# A helical minibinder and its interface with a DUF1330 protein

The starting design was a 92-residue minibinder that laid two helices against a DUF1330 domain-containing protein from Hyphomicrobiales.

Target: MPALVIAEVRPRAAEKLGEYSAAAASTIAAFGGEFVHRGKFVEALSGSTTGHGLGIIRFPDLQAAKDWFMSPEYQAIAPLREEAADMSFRLYEVAG

Starting design: SLEEKLEKQLKEDIAMAKEYFDYVEMLLNNPEEAPFPQIEFLFDMGENMYDEAKQLLKENPSFKKYSKQIDDLKKKSDILRKGVKELAKALQ

Predicted structure:
């Protein structure tokens, strides 16, 4: 069963976010992941949120997504991620 | 205070929107330096910061001294949106 990683992004520094995005794409691809959607926050229809930017990344399965997030390659760019933005990641399993 | 925190947020949003728009402008003038989805994403981030700044000004009229900077951001955003659309069409 495929997995989705939902990333929400509140940016801090444009060049750092650009650098992070490029570096992260390589690590995502190495585990069979791909961005299936990117989005701009518009408004909260209900509930309270300060979420910005949306990324939806599809992986072959839960294990691939978990292995990607915990990989030495991805973890090595975590300091750059923290400079670039406040990010949250949520993992979901979805039907094919 | 709440007002001090909101004013700090407004100033940061204005500065970040300008930083993002300046960077997107550079990429539109050198489109080979980044994939188009990345350019579009960075523009969207700049627009999010601009929209937040605009809302903060609307909700807090005491911040009207920032109106010119927000007007300048609107002009830049309008220009860049056209540029992003044109690049998208050129790559199809």
């Amino acid at each position: 069963m495929p997995a989705l990683v939902i990333a929400e992004v509140r940016p801090r520094a444009a060049e750092k976010l650009g650098e992070y995005s490029a570096a992260a794409a390589s690590t995502i691809a190495a585990f069979g992941g791909e961005f299936v959607h990117r989005g701009k926050f518009v408004e909260a229809l209900s509930g309270s949120t300060t979420g910005h930017g949306l990324g939806i990344i599809r992986f072959p399965d839960l294990q691939a997504a978990k292995d990607w997030f915990m990989s030495p390659e991805y973890q090595a760019i975590a300091p750059l991620r923290e400079e670039a933005a406040d990010m949250s990641f949520r993992l979901y399993e979805v039907a094919g | 205070s709440l007002e001090e925190k909101l004013e700090k947020q407004l100033k940061e949003d204005i500065a970040m929107a300008k930083e993002y728009f300046d960077y997107v402008e550079m990429l539109l003038n050198n489109p080979e330096e980044a994939p188009f989805p990345q350019i579009e994403f960075l523009f969207d981030m700049g627009e999010n910061m601009y929209d937040e700044a605009k809302q903060l000004l609307k909700e807090n009229p005491s911040f009207k001294k920032y109106s010119k900077q927000i007007d300048d951001l609107k002009k830049k955003s309008d220009i860049l949106r056209k540029g992003v659309k044109e690049l998208a069409k050129a790559l199809q």

Binder helix 1 followed the target from Arg10 to Leu17, where a loop runs into a helix. Helix 2 reached from target Leu17 and Gly18 across to Lys40 and Gly53. All structures here were computed, and every statement about binding is a prediction from a modeled interface, not a measurement.

## Helix 2 near target Leu17 and Gly18

The first mutant, Q38V, replaced a binder glutamine that hydrogen-bonded to the backbone of target Gly18. It was predicted to bind much more tightly and became the running best. Val38 rested against target Gly18 and Ser21, while binder Pro35 met target Ala22 and binder Tyr20 gained a hydrogen bond to the target's Arg12 backbone. Glycine leaves a shallow patch on a helix, which a compact nonpolar side chain probably covered well.

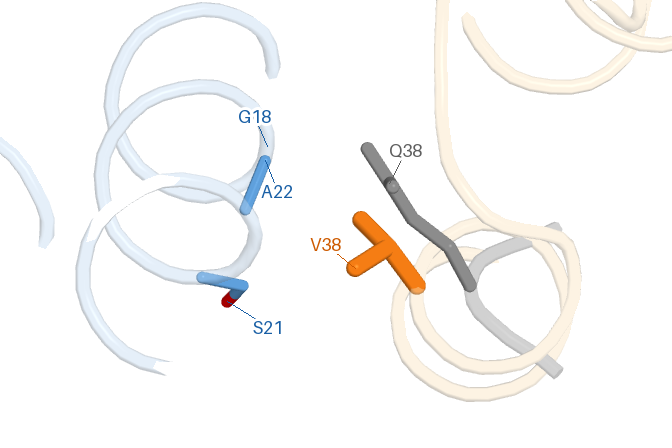
Q38V beside target Gly18, Ser21 and Ala22, with the old side chain gray, the new one orange and target residues blue. These views use one predicted model apiece and draw its polar contacts as dashes; some don't hold up in repeat predictions, and the text doesn't count them.

L42F enlarged a binder leucine that lay against target Leu17 and Gly18. Predicted affinity was far lower, and leucine stayed. The mutant could not be placed on the target with confidence, so crowding by the ring is only a plausible guess.

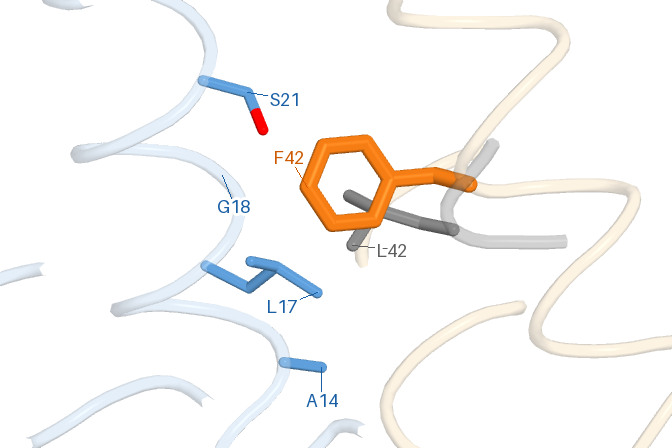
L42F with target Ala14, Leu17, Gly18 and Ser21.

Binder Phe41 contacted target Val9, Leu17 and Arg38, and F41K exchanged it for lysine. This mutant underperformed badly in silico and was dropped. No reliable bound arrangement emerged, possibly because a positive charge was ill suited to a site between hydrophobic residues and an arginine.

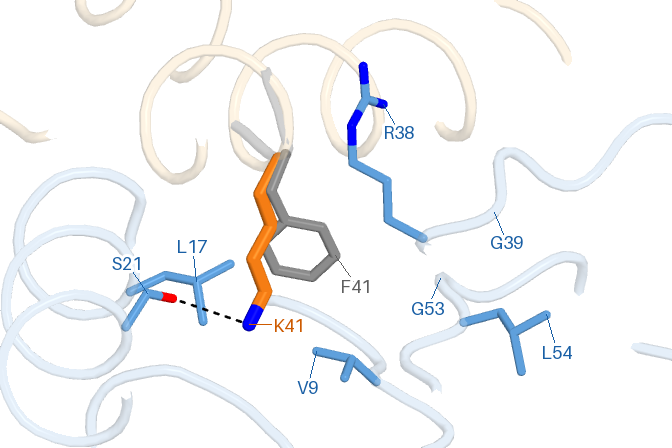
F41K among target residues including Val9, Leu17 and Arg38.

## Helix 1 and the surface around target Lys40

Q9A shortened a binder glutamine that only grazed target Arg10. Predicted affinity was essentially unchanged, and the mutation was not kept. Alanine made no lasting target contact, suggesting that the original touch had contributed little.

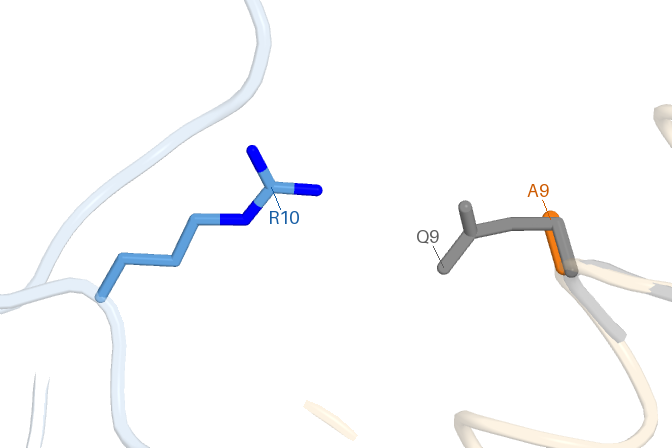
Q9A near target Arg10.

The next mutant combined M26K and D44L. Binder Met26 had no stable partner on the target, while Asp44 lay against target Lys40. The pair outperformed the running best in silico and was carried forward with Q38V. Lys26 merely brushed target Glu15, but Leu44 spread across target Arg38, Gly39 and Lys40. Binder Glu40 also gained a salt bridge to target Arg38, and binder Phe41 reached target Phe35. Leucine may have suited the nonpolar stems of the basic side chains, although neither mutation was tested alone.

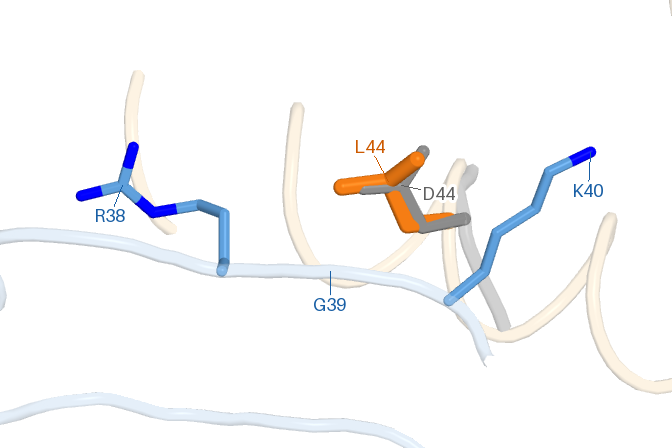
D44L beside target Arg38, Gly39 and Lys40.

Y23K replaced the binder tyrosine that covered target Ala14 and Glu15. The mutant was predicted to bind much more weakly and was set aside. Lys23 formed a salt bridge with target Glu15 but lost Ala14, so charge pairing apparently could not replace the ring's packing.

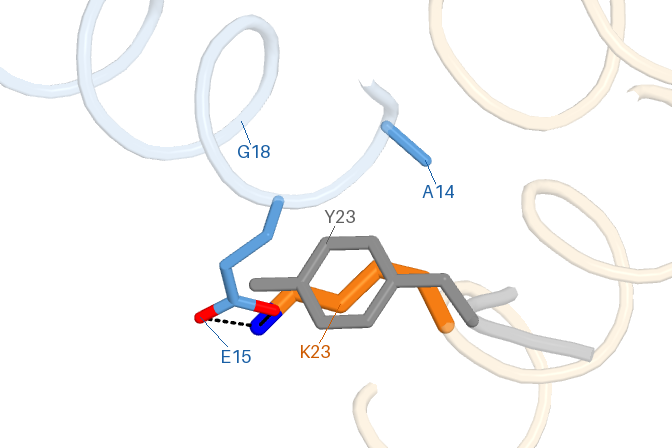
Y23K with target Ala14, Glu15 and Gly18.

D51E and E52R together altered two salt bridges, from binder Asp51 to target Lys40 and from binder Glu52 to target Arg10. Predicted affinity stayed about level, and the running best was retained. Both bridges disappeared, leaving Glu51 in faint contact with target Lys40 and Arg52 with target Gly51. Neither bridge seemed essential in this combination.

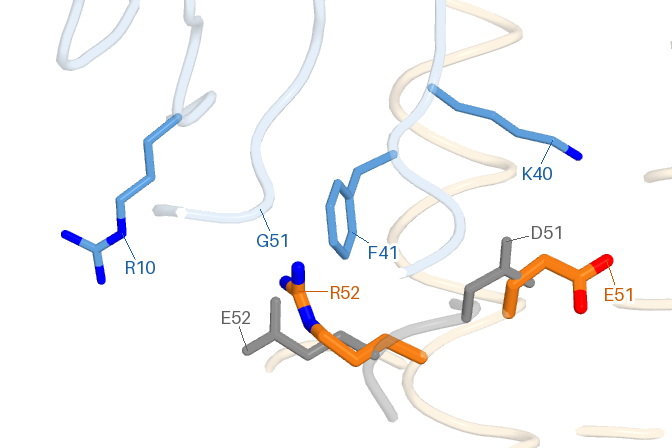
D51E and E52R near target Arg10, Lys40, Phe41 and Gly51.

Y23R put arginine in place of the binder ring over target Ala14 and Glu15. It underperformed by a wide margin in silico, so tyrosine remained. Arg23 only skimmed target Ala14. Like lysine, this flexible, charged residue probably made a poor cover for the patch.

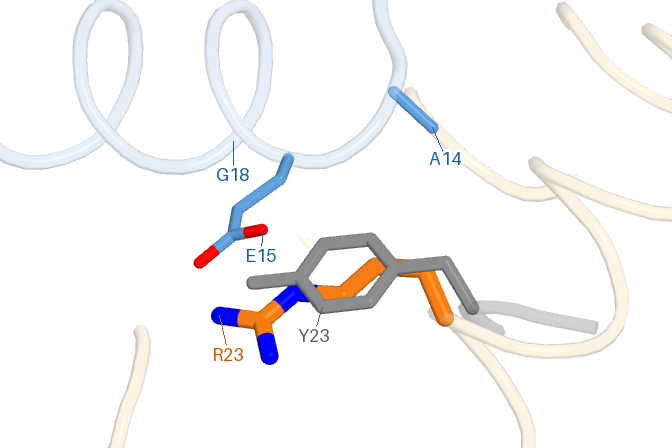
Y23R beside target Ala14, Glu15 and Gly18.

E40R and E47Y changed the binder glutamates that formed salt bridges with target Arg38 and Lys40, respectively. Predicted affinity was much lower, and neither was kept. Arg40 had no sustained target contact, while Tyr47 still touched target Lys40 but without the bridge. Removing two acids and adding a base beside a positive surface was probably unfavorable, though each mutation's share is unknown.

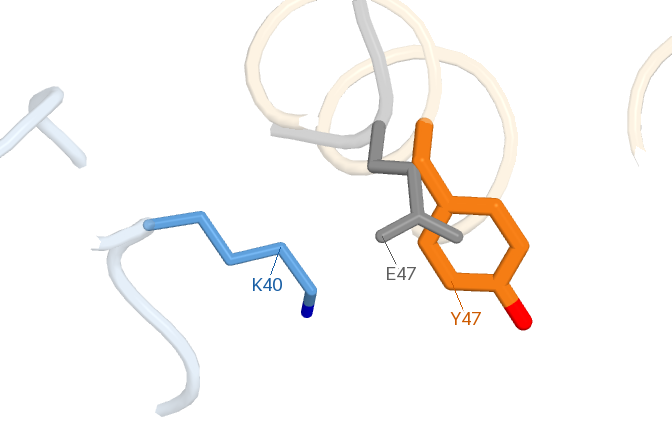
E47Y next to target Lys40.

## Along the target helix

M16Q was paired with V38A. Binder Met16 had rested on target Pro11 and Arg12, and binder Val38 on target Gly18, Ser21 and Ala22. This mutant was predicted to bind more weakly and was discarded. Both new side chains made only glancing contacts, so reduced nonpolar packing at either site could have been responsible.

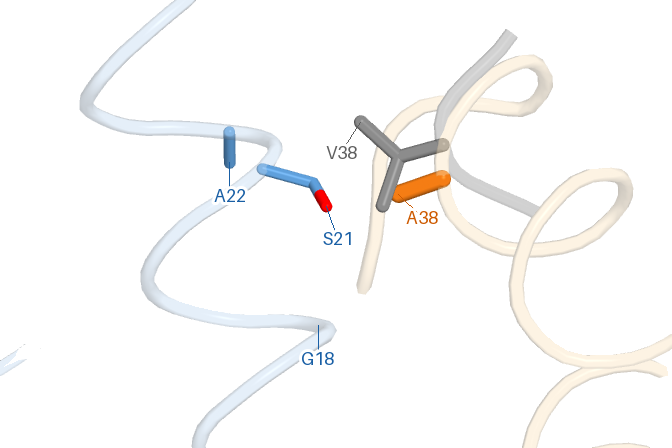
V38A with target Gly18, Ser21 and Ala22.

Another mutant joined Y23R to E52Q, changing the binder's ring over target Ala14 and Glu15 and its salt bridge to target Arg10. Predicted affinity was lower, and the running best stood. Arg23 again scarcely reached target Ala14, and Gln52 found no regular partner. The loss was smaller than with Y23R alone, a difference the contacts did not explain.

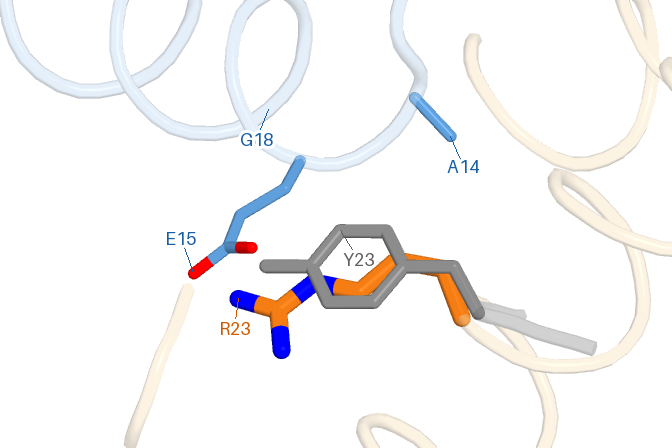
Y23R near target Ala14, Glu15 and Gly18.

Y23F removed only the hydroxyl from the binder tyrosine on target Ala14 and Glu15. It performed about as well as the running best in silico and was not adopted. Phe23 preserved both contacts. Set beside the lysine and arginine mutants, this suggested that the ring mattered and the hydroxyl was dispensable.

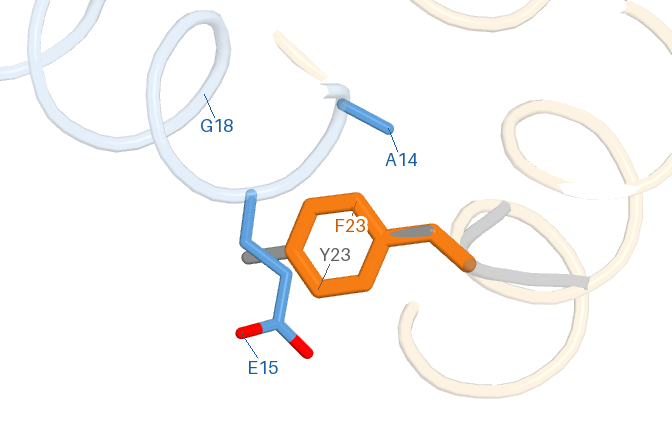
Y23F with target Ala14, Glu15 and Gly18.

V38W placed tryptophan where the binder's valine met target Gly18, Ser21 and Ala22. The mutant was predicted to bind far more weakly, so valine stayed. Trp38 kept target Ser21 and reached Ala25, Ile28 and Phe35, but left Gly18, and binder Pro35 lost target Ala22. A close fit over the target's glycine probably counted for more than a longer reach.

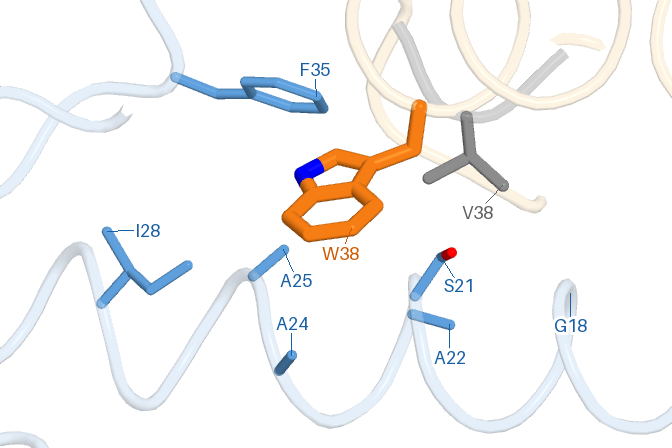
V38W among target residues including Gly18, Ser21, Ala25, Ile28 and Phe35.

## Helix 2 against the target's strands and loops

D51T replaced the binder aspartate that paired with target Lys40. It underperformed in silico and was dropped. Thr51 made no persistent target contact, the bridge from binder Glu40 to target Arg38 vanished, and binder Phe41 lost target Phe35. Because the D51E and E52R mutant had tolerated losing the Asp51 bridge, these wider changes may better explain the result.

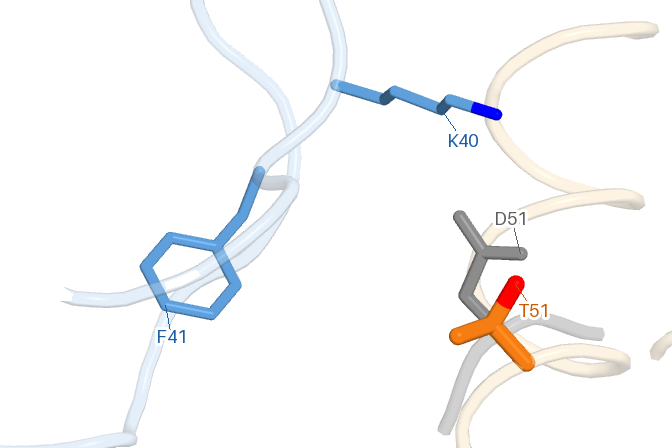
D51T near target Lys40 and Phe41.

Binder Met45 touched target Val9, Pro11 and Gly53, and M45Q substituted a polar side chain of similar length. Predicted affinity was higher, making this the running best. Gln45 stayed against target Pro11 and hydrogen-bonded to the backbone of target Gly39. Satisfying a backbone group on that strand plausibly outweighed the lost nonpolar contacts.

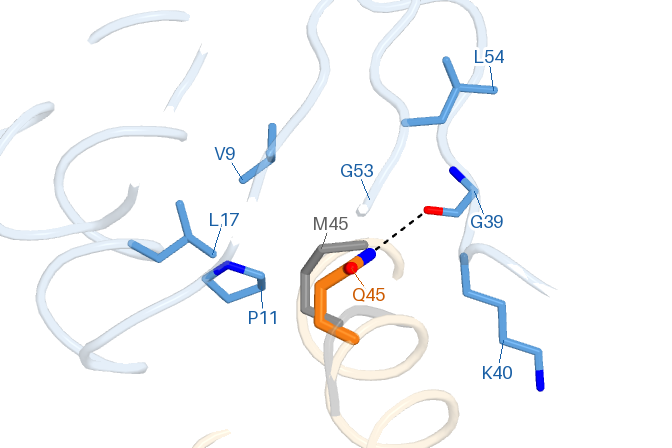
M45Q among target residues including Val9, Pro11, Gly39 and Gly53.

P35V and F41L changed the binder's loop proline on target Ala22 and its ring among target Val9, Leu17, Phe35 and Arg38. The pair was predicted to bind much more weakly and was not kept. Val35 no longer held contact with the target, and Leu41 retained only target Arg38. Leucine may have been too small to span the site, but losing proline could also have loosened the loop.

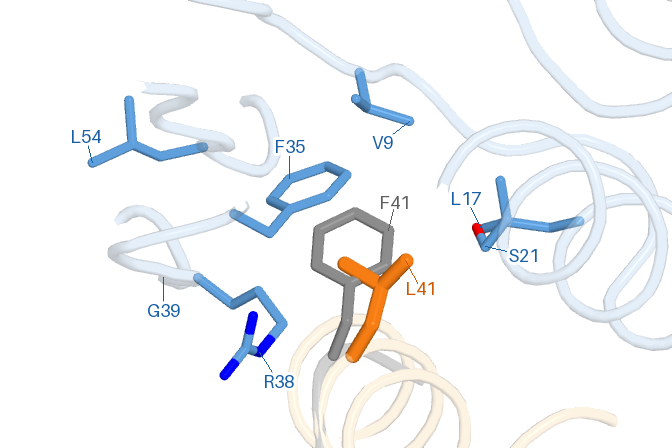
F41L with target residues including Val9, Leu17, Phe35 and Arg38.

## The interface as a whole

The best design overall carried M26K, Q38V, D44L and M45Q. Its interface was modeled with confidence, and its predicted affinity was far higher than that of the starting design.

Final design: SLEEKLEKQLKEDIAMAKEYFDYVEKLLNNPEEAPFPVIEFLFLQGENMYDEAKQLLKENPSFKKYSKQIDDLKKKSDILRKGVKELAKALQ

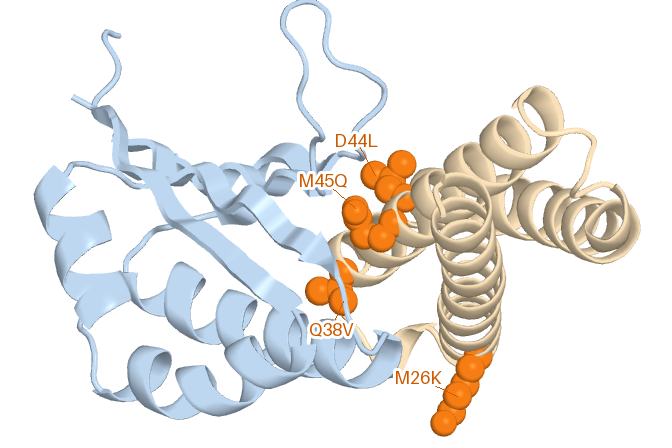
The final complex, with the target pale blue, the binder pale orange and side chains that differ from the start as orange spheres.

The predictions favored a closely fitted nonpolar center: binder Val38 over target Gly18 and Ser21, binder Leu42 against target Leu17, and binder Phe41 among target Val9, Leu17, Phe35 and Arg38. On helix 1, they favored tyrosine or phenylalanine at position 23 over target Ala14 and Glu15. Binder Tyr20 lay broadly along the target loop, although it was never varied.

Around that center, the favored design offered Gln45 to the target's Gly39 backbone and laid Leu44, introduced together with Lys26, along target Arg38 to Lys40. Acids at binder positions 40, 47 and 51 faced those two basic residues, while positions 9 and 52 appeared more tolerant.

The predictions argued against large rings at binder positions 38 and 42, basic residues at 23, lysine at 41 and threonine at 51. Less directly, the paired mutations warned against shrinking the central nonpolar side chains or stripping away the acids opposite target Arg38 and Lys40.